# A minibinder on the helical face of a Bacteroidota endonuclease

The binder covered one face of a helix in the target, an endonuclease from Bacteroidota. Exposed hydrophobic side chains ran along this face, flanked by arginines and lysines, and beside it lay a short strand and a charged patch.

Target sequence: MPVVFVYALKNDLNSEVYVGMTSELDRRLQEHNKGKNRYTKAFRPWKIFFSESHPDFISARVREKYLKTASGKNWLKKQPGFLS

Starting binder sequence: PIDFDAILRSIEEQIPELKSPNDRKTMAQLHDDIKAYAEGKIELKDIKTLLDPDDPEYEKLAAQQ

A model of the two together, with the target as the first chain:
């Protein structure tokens, strides 16, 4: 059964975090780093520092919306992958 | 099958923890839209907080469900 991933990206140039969702993490990361998304064209390359799986689109989208809020991004910036 | 009750409960628990009034309003609208969708009163395409017209990934993922 295909899962949906919610993921977060960081870069080495600033403290920006991008949150997204996809069924294929490696393909989606490559698309960001090829400049296919207007919000992540700048500050490439990006890398995934957080991901979690969800059983359906709606549960993933709800989680993604939360993580895009100020509270959610603050939570993400406290994760081990971001701080390293 | 989508567990709408779990999803709605999760949103209800998140809203009091949000510091931004605008974020609380956005999540409250999302809650109400998901409830209406679960009840058959609206279609997925009508939940604007679930779709992003600038990113085709969201429509592709929704179609896989």
């Amino acid at each position: 059964m295909p899962v949906v991933f919610v993921y977060a990206l960081k870069n080495d140039l600033n403290s920006e975090v991008y949150v997204g969702m996809t069924s294929e993490l490696d393909r989606r990361l490559q698309e960001h780093n090829k400049g296919k998304n207007r919000y992540t064209k700048a500050f490439r390359p990006w890398k995934i520092f957080f991901s979690e799986s969800h059983p359906d689109f709606i549960s993933a989208r709800v989680r993604e919306k939360y993580l895009k809020t100020a509270s959610g991004k603050n939570w993400l910036k406290k994760q081990p992958g971001f701080l390293s | 099958p989508i567990d709408f009750d779990a999803i709605l409960r999760s949103i209800e628990e998140q809203i009091p923890e949000l510091k931004s009034p605008n974020d609380r309003k956005t999540m409250a609208q999302l809650h109400d839209d998901i409830k209406a969708y679960a009840e058959g009163k609206i279609e997925l395409k009508d939940i604007k907080t679930l779709l992003d017209p600038d990113d085709p990934e969201y429509e592709k993922l929704a179609a896989q469900q």

The first two helices of the 65-residue binder lay over target I58, V62, K65 and Y66. The following loop offered its backbone to target R61 and K65, and the third helix reached target F57, the strand at M21 and T22, and the basic pair R27 and R28.

All structures and binding effects here were computed, not measured. Each step mutated the running best, initially the starting design, and was compared with it.

## The central helix and the neighbouring strand

Step 1 combined Y58N and A62I in the third helix. Binder Y58 had rested against target M21 and hydrogen-bonded to R61 and E64, while A62 touched target F57. The pair was predicted to be a wash and was set aside. N58 only grazed the target, and I62 stayed on target F57. The tyrosine's bonds may have been dispensable, unless the isoleucine compensated.

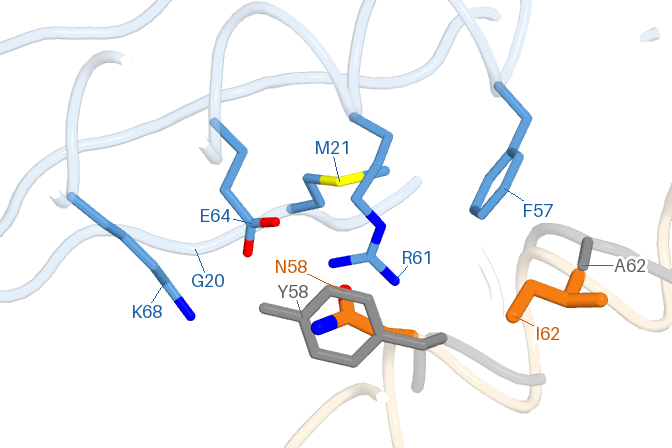
Y58N and A62I near target M21, F57, R61 and E64, with old side chains gray, new ones orange and target residues blue. In every panel, a dashed line is a polar contact in that particular model; the text counts only contacts that most of the models share.

Step 2 made I11Y in the first helix, where isoleucine had sat on target V62. With tyrosine introduced, the computed verdict was impaired binding. Y11 still touched V62 and hydrogen-bonded to its backbone, but binder I7 shifted from target I58 to V62. The ring was probably too bulky to leave the neighbouring packing undisturbed.

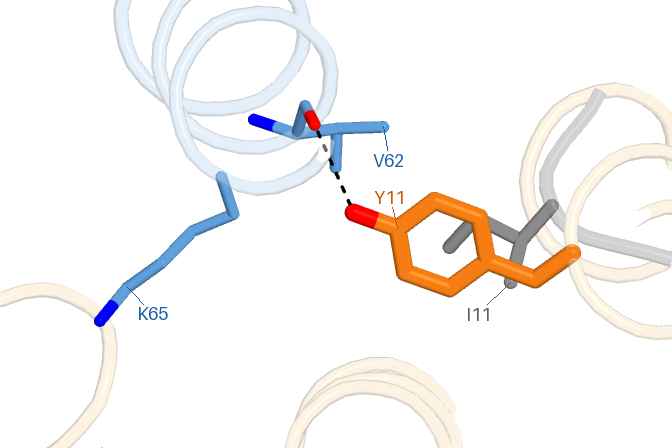
I11Y beside target V62 and K65.

Step 3 shortened a third-helix acid with E57D. The glutamate had hydrogen-bonded to target T22, leaned on R28 and formed a salt bridge with R27, close to the like-charged E31. The model said binding was essentially unchanged. D57 paired with target R28 instead, and binder D55 with target R61, so new salt bridges may have offset the losses.

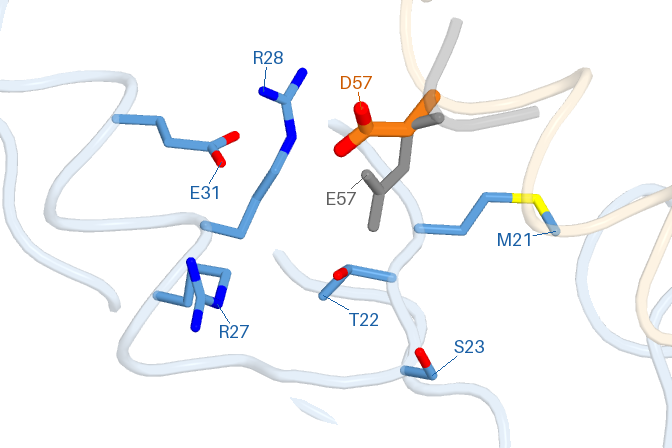
E57D among target T22, R27, R28 and E31.

Step 4 made M27F in the second helix, where methionine had touched target K65. Per the model, this probably boosted affinity, and it became the running best. F27 spanned target K65, Y66 and T69, while binder E17 gained target Y66 and binder L50 gained target I58. A broad, rigid ring seemed to cover this patch more fully than a flexible chain.

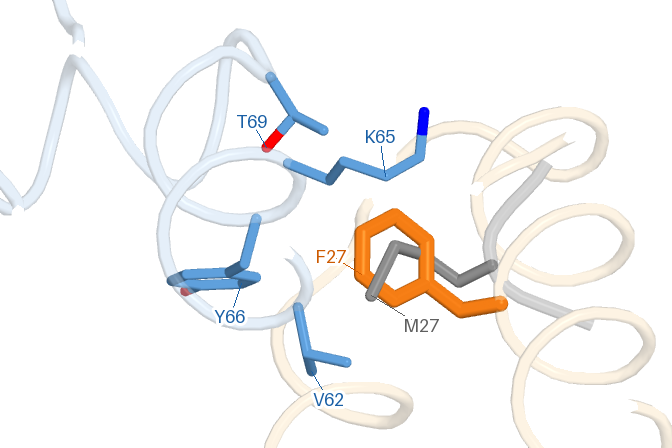
M27F beside target K65, Y66 and T69.

Step 5 tried E57D with F27 in place, the glutamate again having engaged target T22, R27 and R28. It was likely a wash, by the prediction, and E57 stayed. The aspartate once more paired with target R28, suggesting that either arginine could serve as a partner.

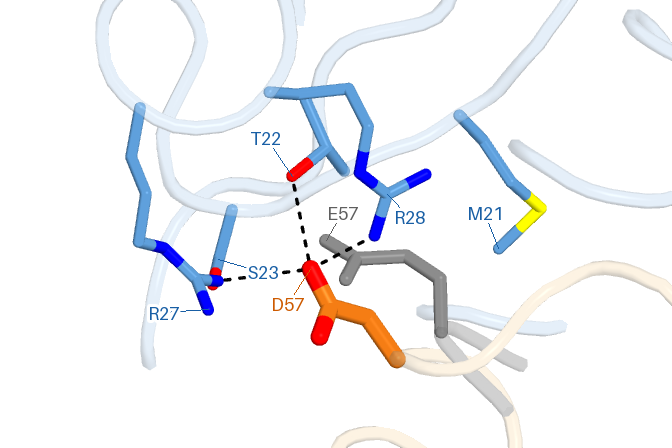
E57D near target T22, R27 and R28.

## The two ends of the target helix

Step 6 combined K19M and F27S. The backbone of binder K19, in the first connecting loop, had hydrogen-bonded to target S71, and F27 had covered target K65, Y66 and T69. With both introduced, the predicted verdict was impairment. Neither new residue kept a stable contact. Losing the ring was a plausible cause given step 4, although K19M could have contributed.

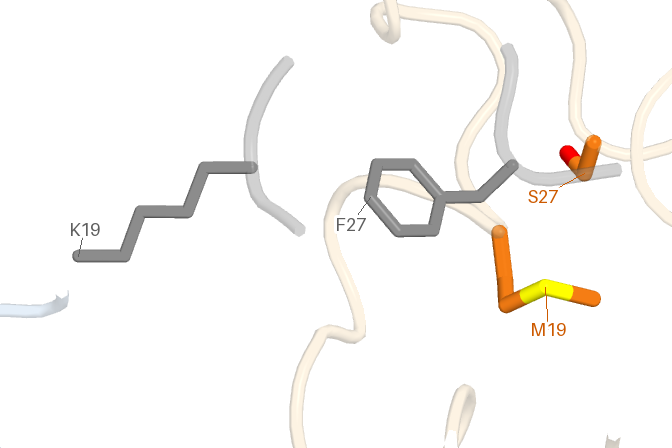
F27S and K19M, with the old binder superimposed on the new pose.

Step 7 paired Q14K in the first helix with L44M in the long loop. The old residues had touched target Y66 and I58, respectively. The model said the interface was about as strong, and neither mutation was kept. K14 retained Y66 but approached the positive target R63, while M44 added target F57. Repulsion and extra packing may have cancelled.

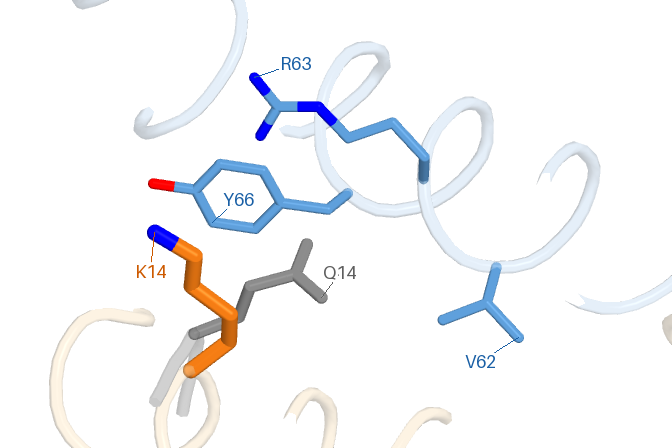
Q14K beside target V62, R63 and Y66.

Step 8 made E17A and L61S. Binder E17 had touched target Y66 and bonded through its backbone to S71, while binder L61, in the third helix, had covered target V4, M21, T22, S23 and F57. Per the model, the pair probably did not alter affinity. A17 preserved both interactions, which apparently needed no carboxylate. S61 lost steady contact, and the contacts did not clearly explain why that cost so little.

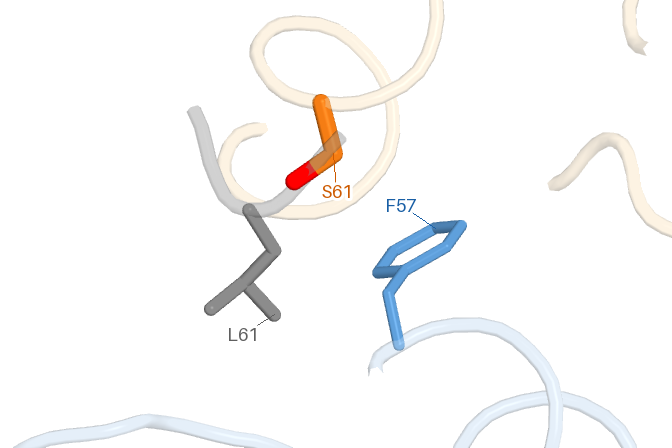
L61S near target F57, with the old binder superimposed on the new pose.

Step 9 combined Q14M with the loop mutation D52G. Binder Q14 had lain against target Y66, and D52 had only brushed target R61. The pair was predicted to be an improvement and was carried forward. M14 reached across target V62, R63 and Y66, G52 remained marginal, and the backbone of binder L51 gained a hydrogen bond to target R61. Wider nonpolar packing or a more pliable loop could each have helped.

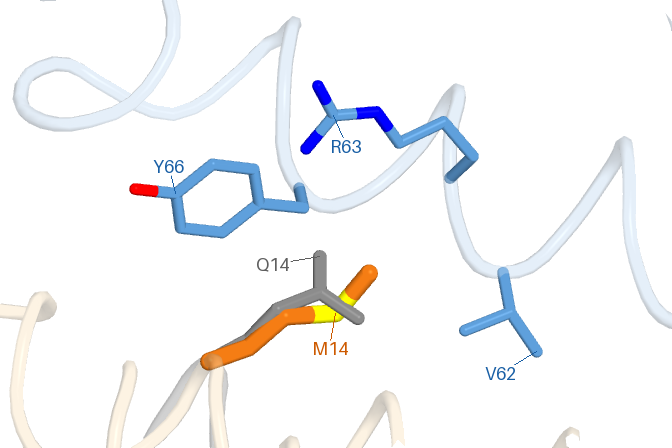
Q14M beside target V62, R63 and Y66.

## The long loop and the hydrophobic ridge

Step 10 made I7M and L50E. Binder I7, in the first helix, had touched target I58 and S59, while L50 had nestled against target I58 and R61, bonding to the latter through its backbone. With these introduced, the computed verdict was severe impairment. M7 kept its partners and added target V62, but E50 lost the leucine's contacts, and binder M14 left target V62 and R63. A charge in a hydrophobic seat was the likelier culprit, though it was not tested alone.

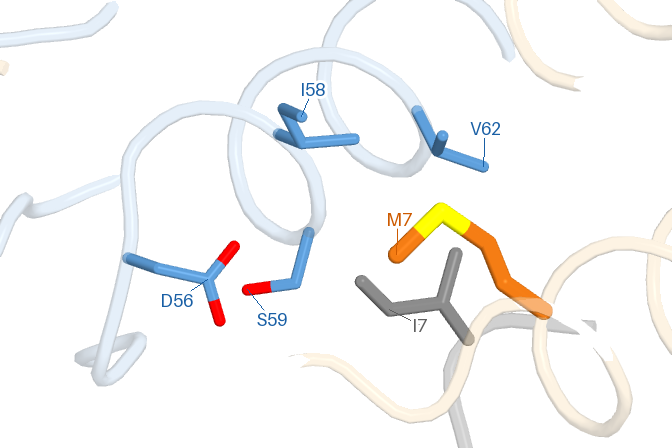
I7M near target D56, I58, S59 and V62.

Step 11 combined G52I and L61M. The glycine had skimmed target R61, and the leucine had lain between the target's strand and F57. The model said binding held level, so neither was retained. I52 reached target F57, and M61 kept most of the leucine's partners. As in step 8, binder position 61 appeared tolerant.

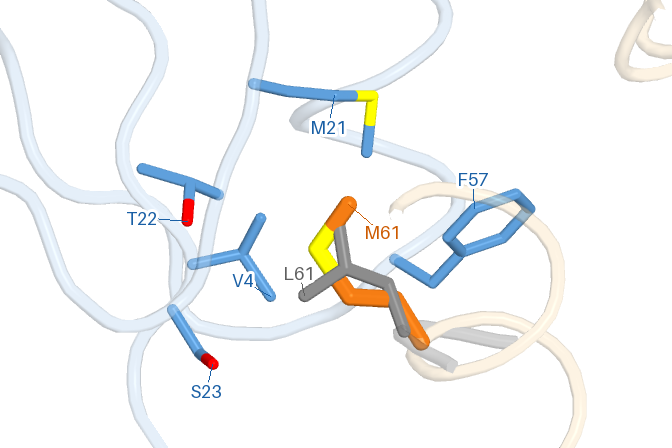
L61M among target V4, M21, T22, S23 and F57.

Step 12 made L51Q, at a loop residue whose backbone had bonded to target R61. Per the model, affinity probably did not change. Q51 made the same bond, as one would expect of an interaction that did not use the side chain.

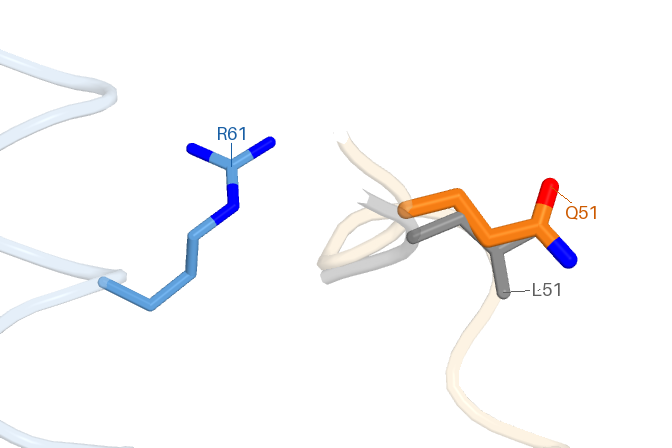
L51Q beside target R61.

Step 13 paired M14Y with D23Y in the second helix. Binder M14 had covered target V62, R63 and Y66, and D23 had touched target T69. The prediction was a likely wash, and the running best stood. Y14 retained Y66 and hydrogen-bonded to R63, while Y23 stayed on T69. New polar contacts may have balanced the backbone bonds lost at binder K19 and L51.

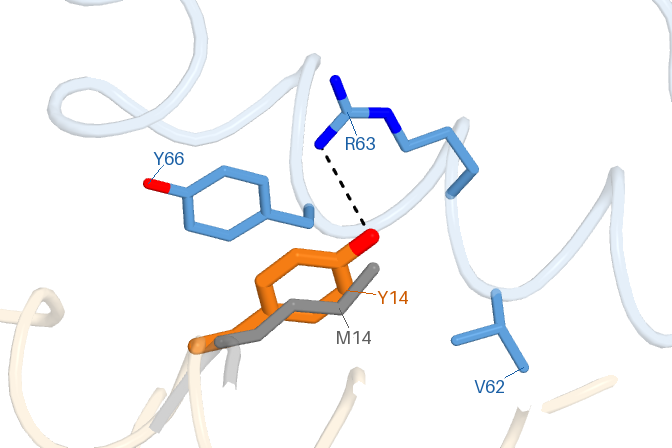
M14Y near target V62, R63 and Y66.

Step 14 made K19M and L30F. The backbone of binder K19 had bonded to target S71, and L30, in the second helix, had rested on target V62. With both introduced, the predicted verdict was weaker binding. M19 kept its bond and F30 added target K65, but binder F27 lost target T69. The second ring may have crowded the first, although K19M again could not be excluded.

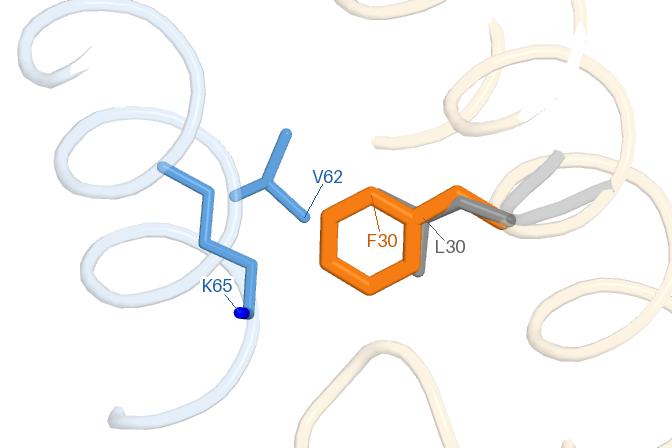
L30F beside target V62 and K65.

## The charged edge

Step 15 combined T49D in the long loop with E57D. The backbone of binder T49 had bonded to target K65, and E57 had engaged target T22, R27 and R28. The model said binding stayed much the same, and the pair was dropped. D49 kept the backbone bond, whereas D57 hardly reached the target. A direct salt bridge there seemed optional, unless the added acid made up for it.

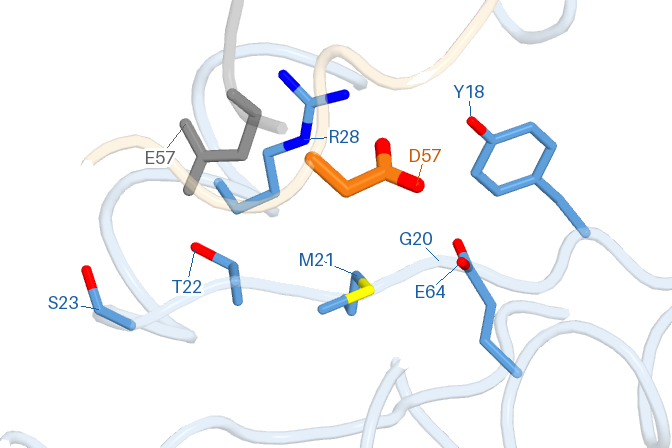
E57D near target M21, T22 and R28.

Step 16 made L30M and Y58E. Binder L30 had touched target V62, while Y58 had lain against target M21, R61 and E64, hydrogen-bonding to E64. Per the model, the pair probably raised affinity, and it became the running best. M30 stayed on V62. E58 formed a salt bridge with target R61 and bonded to the backbone of M21, despite the nearby acid E64. The backbone bond of binder L51 moved to target K65. The new charge pair was an attractive explanation, but neither mutation was isolated.

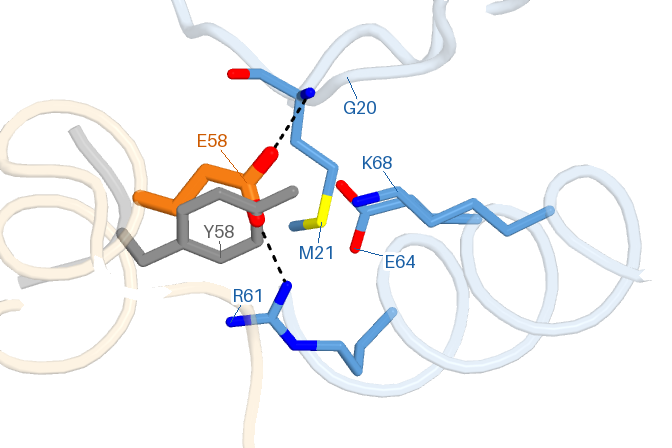
Y58E among target M21, R61 and E64.

Step 17 made E57Y, replacing the acid that had met target T22, R27 and R28. This was predicted to be a setback. Y57 lay against target R38 instead, binder D55 lost its salt bridge to target R28, and binder E58 left target M21. Since aspartate had been tolerated, the trouble probably came from lost negative charge, added bulk or both.

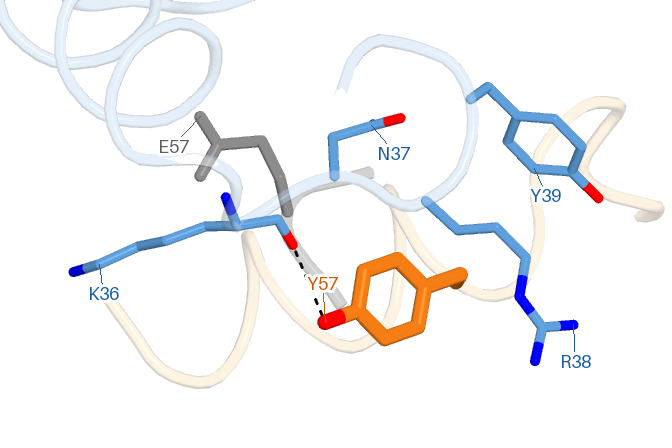
E57Y near target K36, N37, R38 and Y39, with the old binder superimposed on the new pose.

## The margins of the ridge

Step 18 made Y37W in the second helix, where tyrosine had touched target I58. With tryptophan introduced, the computed verdict was no change, and Y37 stayed. W37 kept the contact while binder I34 lost it, so the larger ring may merely have taken over its neighbour's share.

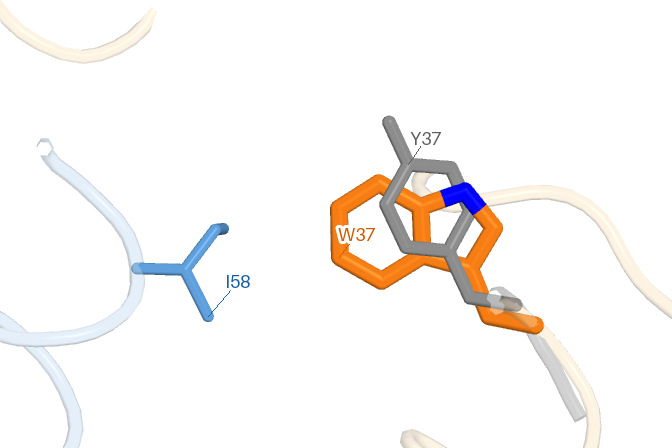
Y37W beside target I58.

Step 19 combined the loop mutations L18Y and T49W. Binder L18 had sat against target Y66 and T69, and the backbone of T49 had bonded to target K65. The model said the pair greatly weakened the interface. Y18 lost T69, and W49 lay across target R61, V62 and K65 without the backbone bond. Binder M14 and D23 also lost contacts, suggesting that one or both rings disturbed the fit.

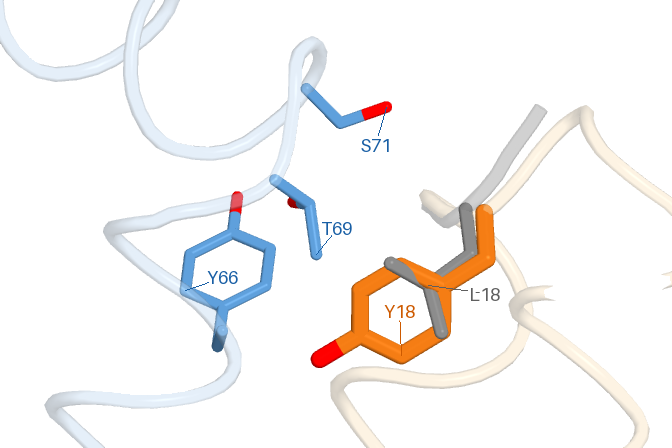
L18Y near target Y66, T69 and S71.

## The interface as a whole

The overall best design came from step 16 and carried Q14M, M27F, L30M, D52G and Y58E. It was predicted to bind far better than the start, with a confidently modelled interface.

Final binder sequence: PIDFDAILRSIEEMIPELKSPNDRKTFAQMHDDIKAYAEGKIELKDIKTLLGPDDPEEEKLAAQQ

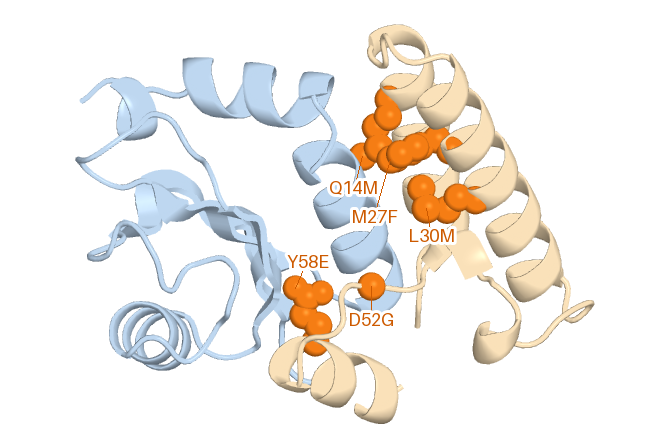
The final complex, with the target pale blue, the binder pale orange and side chains that differ from the start as orange spheres.

The predictions favored close hydrophobic coverage of the target from I58 to T69. Binder I7, I11, L18 and L50 supplied aliphatic packing, and phenylalanine at 27, the only improvement isolated to one mutation, covered target K65, Y66 and T69. Methionine suited binder positions 14 and 30, and glycine suited 52, though each arrived with a partner.

Beside this ridge, the predictions favored a binder loop at 49 to 51 that offered its backbone to target R61 and K65. They also favored an acid of either length at binder 57 and, alongside M30, a glutamate at 58 facing target R61. Binder positions 37, 51 and 61 tolerated the substitutions tried.

The clearest things to avoid were tyrosines at binder 11 and 57. Paired mutations also cast suspicion on serine at 27, methionine at 19, a charge at 50 and large rings at 18, 30 or 49. In these models, a bigger side chain tended to be a poor trade when it cost its neighbours their contacts.